Designing a minibinder against a bacterial tRNA-modifying enzyme

The target was bacterial S-adenosylmethionine:tRNA ribosyltransferase-isomerase, an enzyme of queuosine biosynthesis. Its site combined nonpolar strand residues, a proline-rich loop and neighbouring helices, with several arginines among them.

Target sequence: MKLSHFDYELPDELIAQSPAARREDARLLVHRLSSPDRAQHATVADLPQLLEPGDLIVVNDTRVRRARLAARRTSGGRVECLLVERLGDLVAGGAVGSRSLWSALCRPASRLKVGERLVVESGVADTPVAQLVAIEREQRADGGPGPHWTLELLDADGEVPRDDEALVERIGDVPLPPYVERAQGPDDEDARRYQTVYADRLGAVAAPTAGLHLSDALLARLAGRGIERASVTLHVGPGTFRPVDVEDLGDHPMHSERYDVPGATRDAIERTRAAGGRVVAVGTTVVRTLVAARDASGLPRIGSGATDLFIHPAAPERAGLDVVDGLLTNFHLPRSTLLMLVAALVGTERTLALYREAVEQRYRFYSFGDGMLILP

Starting binder, a helical protein of 69 residues: MFKEEFKELINSSRTPEEANAAYWKIIVGVWAYLFDDSKPEEDKKEVAKEGVEAAKDFEKRYLELLAQQ

Structure prediction before any mutation:
Amino acid sequence: MKLSHFDYELPDELIAQSPAARREDARLLVHRLSSPDRAQHATVADLPQLLEPGDLIVVNDTRVRRARLAARRTSGGRVECLLVERLGDLVAGGAVGSRSLWSALCRPASRLKVGERLVVESGVADTPVAQLVAIEREQRADGGPGPHWTLELLDADGEVPRDDEALVERIGDVPLPPYVERAQGPDDEDARRYQTVYADRLGAVAAPTAGLHLSDALLARLAGRGIERASVTLHVGPGTFRPVDVEDLGDHPMHSERYDVPGATRDAIERTRAAGGRVVAVGTTVVRTLVAARDASGLPRIGSGATDLFIHPAAPERAGLDVVDGLLTNFHLPRSTLLMLVAALVGTERTLALYREAVEQRYRFYSFGDGMLILP
Amino acid sequence: MFKEEFKELINSSRTPEEANAAYWKIIVGVWAYLFDDSKPEEDKKEVAKEGVEAAKDFEKRYLELLAQQ
């Protein structure tokens, strides 16, 4: 497949330089796969009428995870943990027996012992809210201990949590750059003050964002029409970024995208399909995630995974697109891999024809532009 | 040590979600470096400072991207 097959003329003035005054005022070019010769022109504000009760939208809710946990040993010593990545279920299987295993960074790491149980405490009263079990410490290639531990997360009663991601969000804090001990003089006070200010500001800044400018008001209207919402998360795995003075500072880990699919999302997709509703991805990142996670049943696997998936009309992975019924996305630039993903769903020639129509009708392109809605 | 790489990762982000992912990568790397007993204390102090700068750069970039959406 050649990039030149995905070329089209795009005047520079159609590349949006600023958002529309109201995000819901963005236009939508609606293409129905069942009616390939007809496009409909609408706005994002029309989305509740373009979908039907029983449909499901799946959004990317990527955020900085509240994964910094304050824990205490039975001896009374404090342990600060950063839950870096949720690991796959290595052991139990079955809905009740699924474990919550995490790659984590702990301070102090060297005093932890395999099998040790920590109590996570929250709030001023130091209320027990969860437990952590130290499972295994990382071994470096040189045989020395690495900085990571594998921890198991348990609820306050020591049971496997039903929704460990929700538990972490309830009990944890937004991670800040660690304070370096033994700084000198006034710099220590300034650093502590910056960390307090950062906690408030980063917590506000890192709030979840929905995909294509779906305002809270629009989401409420969708919910009011019986259109459900589910989410997937894009995140970066542990140890993928290395300091400049290491030899493997390539872009190798940066090409791989890590994702998480909540159990509630698989359940929602299954319910929607069983009831005859449509699964509509919001954004191409959601499509890539659901295709990468797709199992033999045609549903996304629960939990974390990694992908460098490239979906295009000639790719074998195109068959996995049946995990979605529709797509809401921006207009993509010529010769882009995102345009190729749209073409895998719609067909290359029809996609380019739709894009030429959008250009003729002066749609705005790229991140701040108008949108395209693909439905069955 | 990593200042330019942190800036590049943050500034190459084109959506708020990408900026969040970039910051997460940076903060995990900073934590891993600072908790690595094999690293010199002088270098840890520098990485900590660069981590604070990256957090400031992330906040700025994230707000820019939100305003652009």
């Amino acid at each position: 497949m050649k990039l030149s097959h995905f070329d089209y003329e795009l005047p520079d003035e159609l590349i949006a330089q600023s958002p529309a005054a109201r995000r819901e005022d963005a236009r939508l070019l609606v293409h129905r796969l069942s009616s390939p010769d007809r496009a409909q022109h609408a706005t994002v504000a029309d989305l509740p009428q373009l979908l039907e009760p029983g449909d499901l939208i799946v959004v990317n809710d990527t955020r900085v995870r509240r994964a910094r946990l304050a824990a205490r040993r039975t001896s009374g010593g404090r342990v600060e943990c950063l839950l870096v990545e949720r690991l796959g279920d290595l052991v139990a299987g079955g809905a009740v027996g699924s474990r919550s295993l995490w790659s984590a960074l702990c301070r102090p790491a060297s005093r932890l012992k395999v099998g040790e149980r920590l109590v996570v405490e929250s709030g001023v009263a130091d209320t027990p809210v969860a437990q952590l079990v130290a499972i295994e410490r990382e071994q470096r290639a040189d045989g020395g201990p690495g900085p990571h531990w594998t921890l198991e997360l348990l609820d306050a009663d020591g049971e496997v949590p039903r929704d460990d991601e929700a538990l972490v969000e309830r009990i944890g804090d937004v991670p800040l750059p660690p304070y370096v001990e033994r700084a000198q003089g006034p710099d220590d006070e300034d650093a502590r003050r910056y960390q307090t200010v950062y906690a408030d500001r980063l917590g506000a800044v890192a709030a979840p964002t929905a995909g294509l400018h779906l305002s809270d008001a629009l989401l409420a209207r969708l919910a009011g029409r019986g259109i459900e919402r589910a989410s997937v998360t894009l995140h970066v795995g542990p140890g993928t970024f290395r300091p400049v003075d290491v030899e493997d500072l390539g872009d190798h880990p940066m090409h791989s995208e890590r994702y998480d699919v909540p159990g509630a999302t698989r359940d929602a997709i299954e319910r929607t399909r069983a009831a005859g509703g449509r699964v509509v991805a919001v954004g191409t990142t959601v499509v890539r995630t659901l295709v990468a996670a797709r199992d033999a049943s045609g549903l996304p696997r629960i939990g974390s995974g990694a992908t460098d998936l490239f979906i295009h009309p000639a790719a074998p992975e195109r068959a996995g697109l049946d995990v979605v019924d529709g797509l809401l996305t921006n207009f993509h630039l010529p010769r882009s891999t995102l345009l190729m993903l749209v073409a895998a769903l719609v067909g290359t020639e029809r996609t380019l024809a739709l894009y030429r129509e959008a250009v003729e009708q002066r749609y705005r392109f790229y991140s701040f532009g108008d949108g395209m809605l693909i439905l069955p | 040590m990593f200042k330019e790489e942190f800036k590049e990762l943050i500034n190459s982000s084109r959506t708020p979600e990408e900026a969040n992912a970039a910051y997460w990568k940076i903060i995990v790397g900073v934590w891993a470096y600072l908790f690595d007993d094999s690293k010199p204390e002088e270098d840890k102090k520098e990485v900590a400072k660069e981590g604070v700068e990256a957090a400031k750069d992330f906040e700025k970039r994230y707000l820019e991207l939100l305003a652009q959406q």

Every structure and binding outcome here came from prediction, and nothing was measured. Each mutant was made from, and compared with, the best binder so far, called the working design.

The first mutant carried D36Q and Y62H. Binder D36, in a loop, had formed a salt bridge with target R140, and Y62 in helix 3 had rested on target V205. Applied to the working design, the pair was predicted to disfavor binding strongly. No reliable bound arrangement emerged, so the cost of removing a charge could not be separated from that of a smaller, more polar ring.

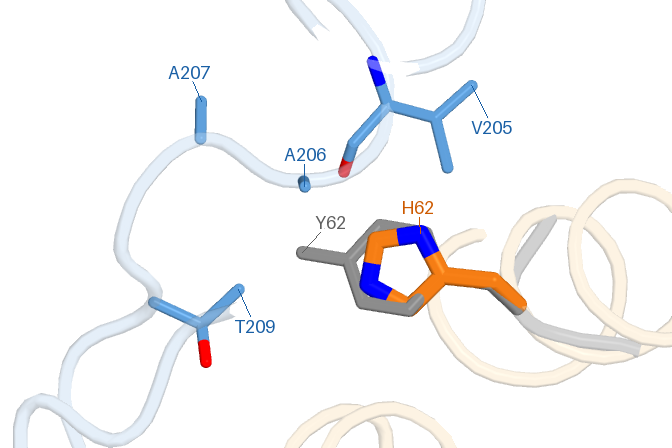
Y62H overlaid on the earlier pose near target V205 and T209, with the old side chain gray, the new one orange and target residues blue. These views use one predicted model apiece and draw its polar contacts as dashes; the text counts only contacts that most of the models share.

The second mutant combined N20A in helix 2 with A55V in helix 3. N20 had touched target R63 and V64, and A55 target Y198. Set against the working design, this was a stronger predicted binder, and both changes were kept. In a shifted pose, A20 met target V236 and V55 met target L176 and P177. Binder F2 and F6 gained target V246, although D36 lost its salt bridge. Alanine may have let helix 2 settle closer while valine added nonpolar surface.

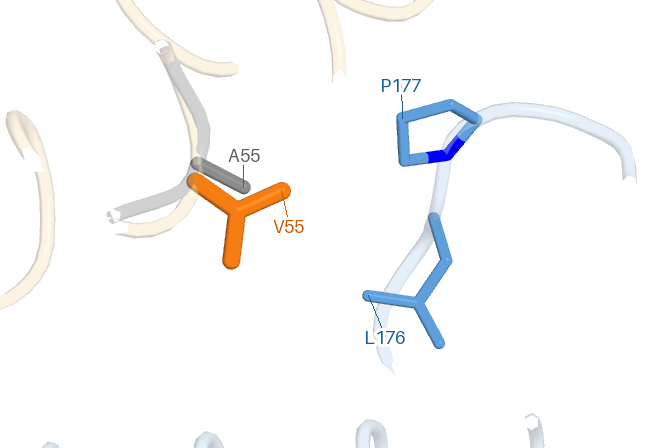
A55V beside target L176 and P177, with the old binder overlaid on the new pose.

Next came E59Q, L63W and Q69L, toward the binder's C-terminus. E59 had paired with target R201, L63 had lain against target V205, and Q69 had hydrogen-bonded to target T285. Carrying these changes, the binder was predicted to bind far worse than the working design. W63 stayed on target V205 and L69 found target V44, but both polar links vanished, and binder F2 and F6 left target V246. Losing the salt bridge plausibly contributed.

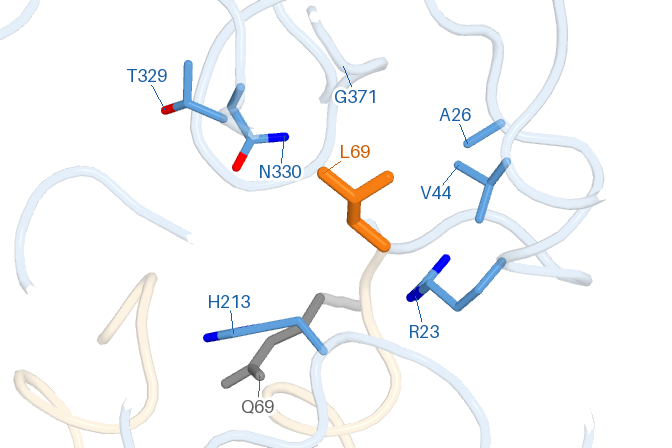
Q69L near target R23, V44 and H213, with the old binder overlaid on the new pose.

The fourth mutant carried W24F, F35L and Q68M. In helix 2, W24 had filled a target pocket including A67, L82, P175 and P238, while F35 had only grazed target C106. Q68 had hydrogen-bonded to target Y366. The binder's modelled hold was stronger, and this became the working design. F24 retained much of the pocket, L35 lay along target L105, C106 and R107, and M68 reached target P19 and F368. The pose moved, and binder F2 and F6 lost target V246. The smaller hydrophobic side chains may have seated helix 2 better, though no change was tested alone.

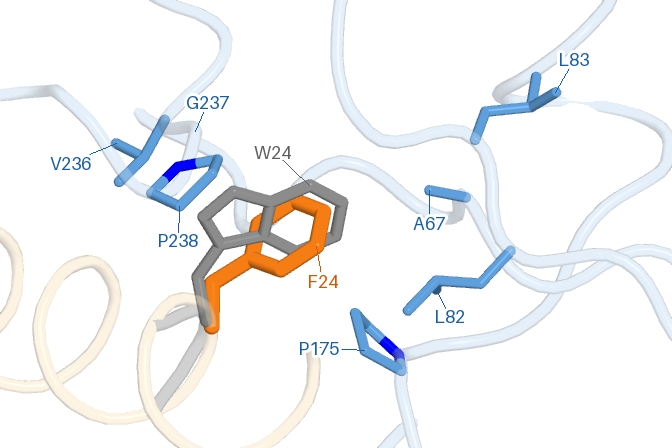
W24F among target A67, L82, P175 and P238, with the old binder overlaid on the new pose.

R14P and Y62E followed. Binder loop residue R14 had hydrogen-bonded to the backbone of target A16 and touched target Y366, S367 and F368, while Y62 had covered target V205 and A206. Applied to the working design, these changes disfavored predicted binding. P14 made no lasting contact, E62 kept the same neighbours, and binder E17, E18 and A21 slipped off target F241. Proline lacks arginine's reach, and a carboxylate probably suited the nonpolar patch poorly.

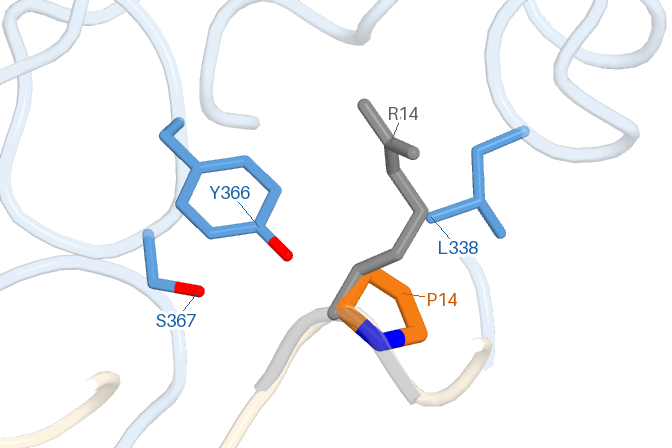
R14P near target L338, Y366 and S367, with the old binder overlaid on the new pose.

The sixth mutant paired E5Q in helix 1 with I27M in helix 2. E5 had lacked a steady partner, whereas I27 had lain on target P175, L176 and P177. Against the working design it was computed to be a stronger binder, and both changes were carried forward. M27 touched the same loop, Q5 brushed target V246, and binder F2 and F6 returned to that valine. Flexible methionine may have fitted the loop better, or removing a negative charge may have eased the approach to target E247.

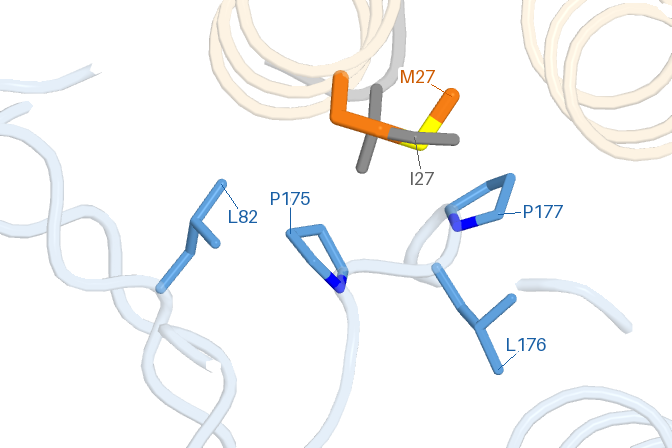
I27M beside target L82, P175, L176 and P177.

Then came F24L and K56F. Binder F24 had occupied the pocket, touching target A67 and V84 among others, and K56 in helix 3 had leaned on target Y198. With these changes, the binder was expected to bind worse than the working design. L24 traded target A67 and V84 for V64 and V236, while F56 remained on target Y198. Leucine probably filled the pocket less well than a broad, flat ring.

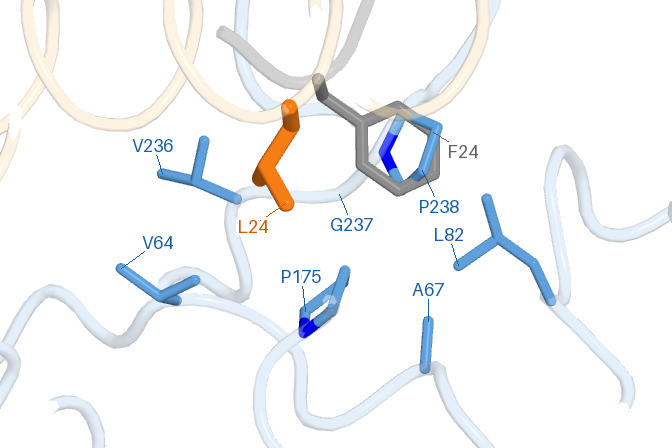
F24L among target V64, A67, P175, V236 and P238.

The eighth mutant placed E17M, F24S and M27E in helix 2. E17 had hydrogen-bonded to target N60, and F24 and M27 had met the nonpolar surface around target P175. The predicted hold was far weaker, and no trustworthy pose was found. A likely cause was putting a hydroxyl and a charge on a face that would have to shed water to bind, though the change at 17 may also have mattered.

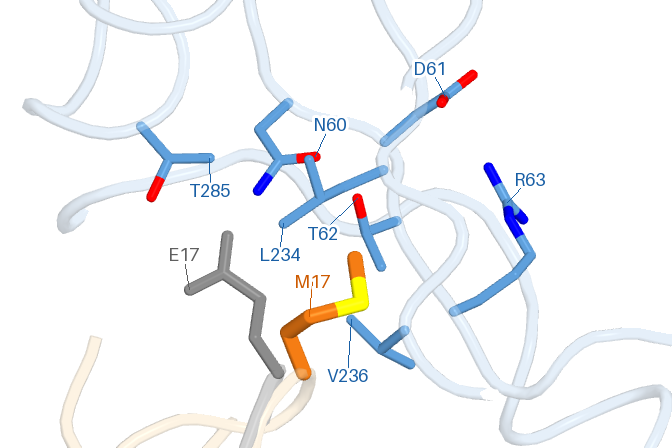
E17M overlaid on the earlier pose near target N60, T62 and R63.

A20L and L66F each enlarged a side chain. Binder A20 had sat against target V236, and L66 in helix 3 against target T209. Applied to the working design, they were computed to disfavor binding heavily. The binder could not be placed with confidence. Crowding at position 20 was a reasonable guess, but the new ring at 66 could not be excluded.

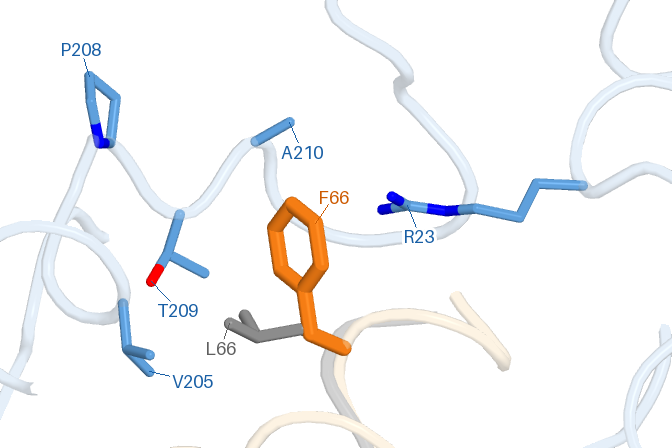
L66F overlaid on the earlier pose near target R23, P208 and T209.

The tenth mutant carried F24T and I26W. Binder F24 had spanned the pocket from target A67 to P238, while I26 had only skimmed target L249. Set against the working design, it was a much weaker binder in prediction. T24 held only target G237 and P238, W26 scarcely reached target F241, and the pose shifted. Threonine likely left much of the pocket empty, with little compensation from tryptophan.

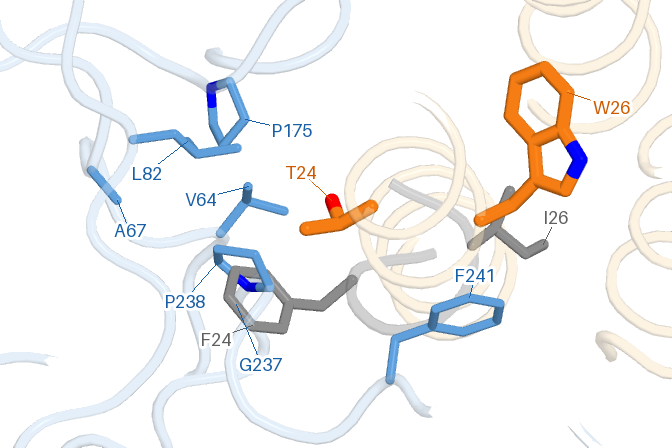
F24T and I26W with target A67, P175, G237, P238 and F241.

V28H, D36E and L63K came next. Binder V28 had touched target V84, D36 had regained its bridge to target R140, and L63 had touched target V205. Carrying all three, the binder was modelled to bind worse than the working design. Each new residue kept its partner, so those contacts did not explain the result. Elsewhere, binder A32 and L34 lost target L105 and Y179, respectively.

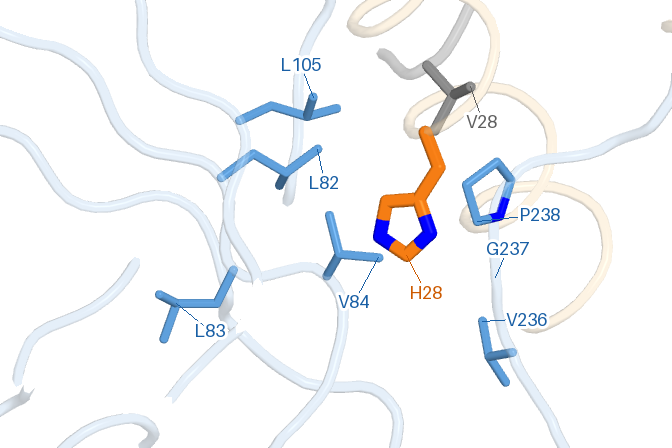
V28H near target L82, V84 and L105.

Another mutant combined R14W, A48W and F58M. R14 had lightly touched target Y366, and A48 in helix 3 had grazed target Y179 and A183, while F58 had pressed on target V64 and L202. The computed hold was much weaker. W14 settled on target Y366 and W48 hydrogen-bonded to the backbone of target P178, but M58 had no stable contact, and binder F2 and F6 left target V246. The tryptophans may have gained their contacts by displacing more useful ones.

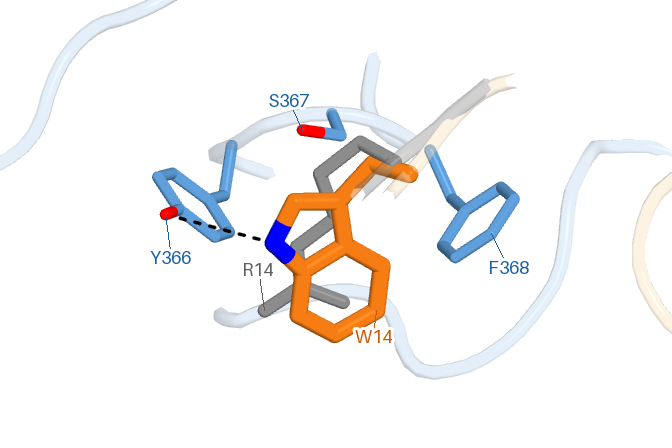
R14W beside target Y366, S367 and F368, with the old binder overlaid on the new pose.

The thirteenth mutant put A20I, M27I and V28I into helix 2. The old residues had touched target V236, the P175 to P177 loop, and V84, respectively. Applied to the working design, the changes sharply disfavored predicted binding, leaving no dependable pose. Since earlier designs had accommodated I27, added bulk at 20 or 28 was the likelier cause, and crowding at 20 would agree with the mutant containing A20L.

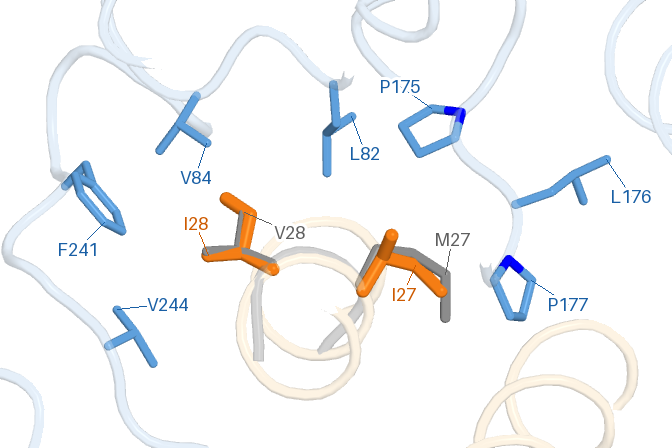
M27I and V28I overlaid on the earlier pose near target V84, P175, L176 and P177.

The best design overall was the sixth mutant, carrying E5Q, N20A, W24F, I27M, F35L, A55V and Q68M. It was predicted to bind far better than the start, with a confidently modelled interface.

Final sequence: MFKEQFKELINSSRTPEEAAAAYFKIMVGVWAYLLDDSKPEEDKKEVAKEGVEAVKDFEKRYLELLAMQ

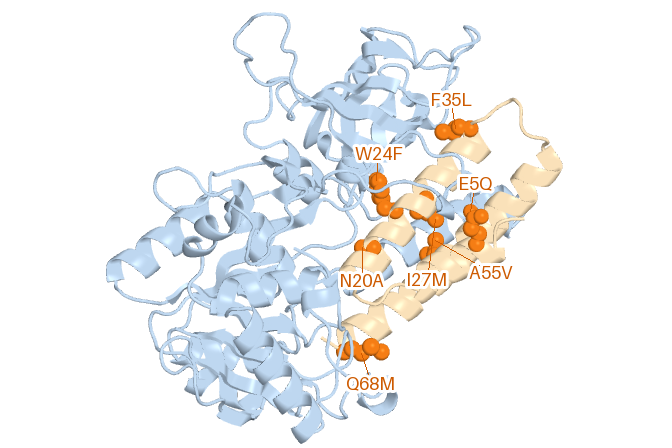
The final complex, with the target pale blue, the binder pale orange and side chains that differ from the start as orange spheres.

The predictions favored a nonpolar face on binder helix 2: small alanine at 20, phenylalanine in the pocket at 24, methionine at 27 on the proline-rich loop, and leucine at 35. Binder Y23 and W31, never varied, added aromatic packing and hydrogen bonds to the target backbone. On helix 3, the favored set was V55, F58, Y62, L63 and M68 against nonpolar target surface, with E59 bridging to target R201. Binder F2 and F6 extended the interface to target V246.

The predictions went against bulk at binder position 20, nonaromatic residues at 24, charged or more polar replacements at 27, 28, 62 and 63, and added tryptophans around the edge. Because every mutant combined changes, the best-supported preferences were those that recurred, above all a small residue at 20 and an aromatic ring at 24.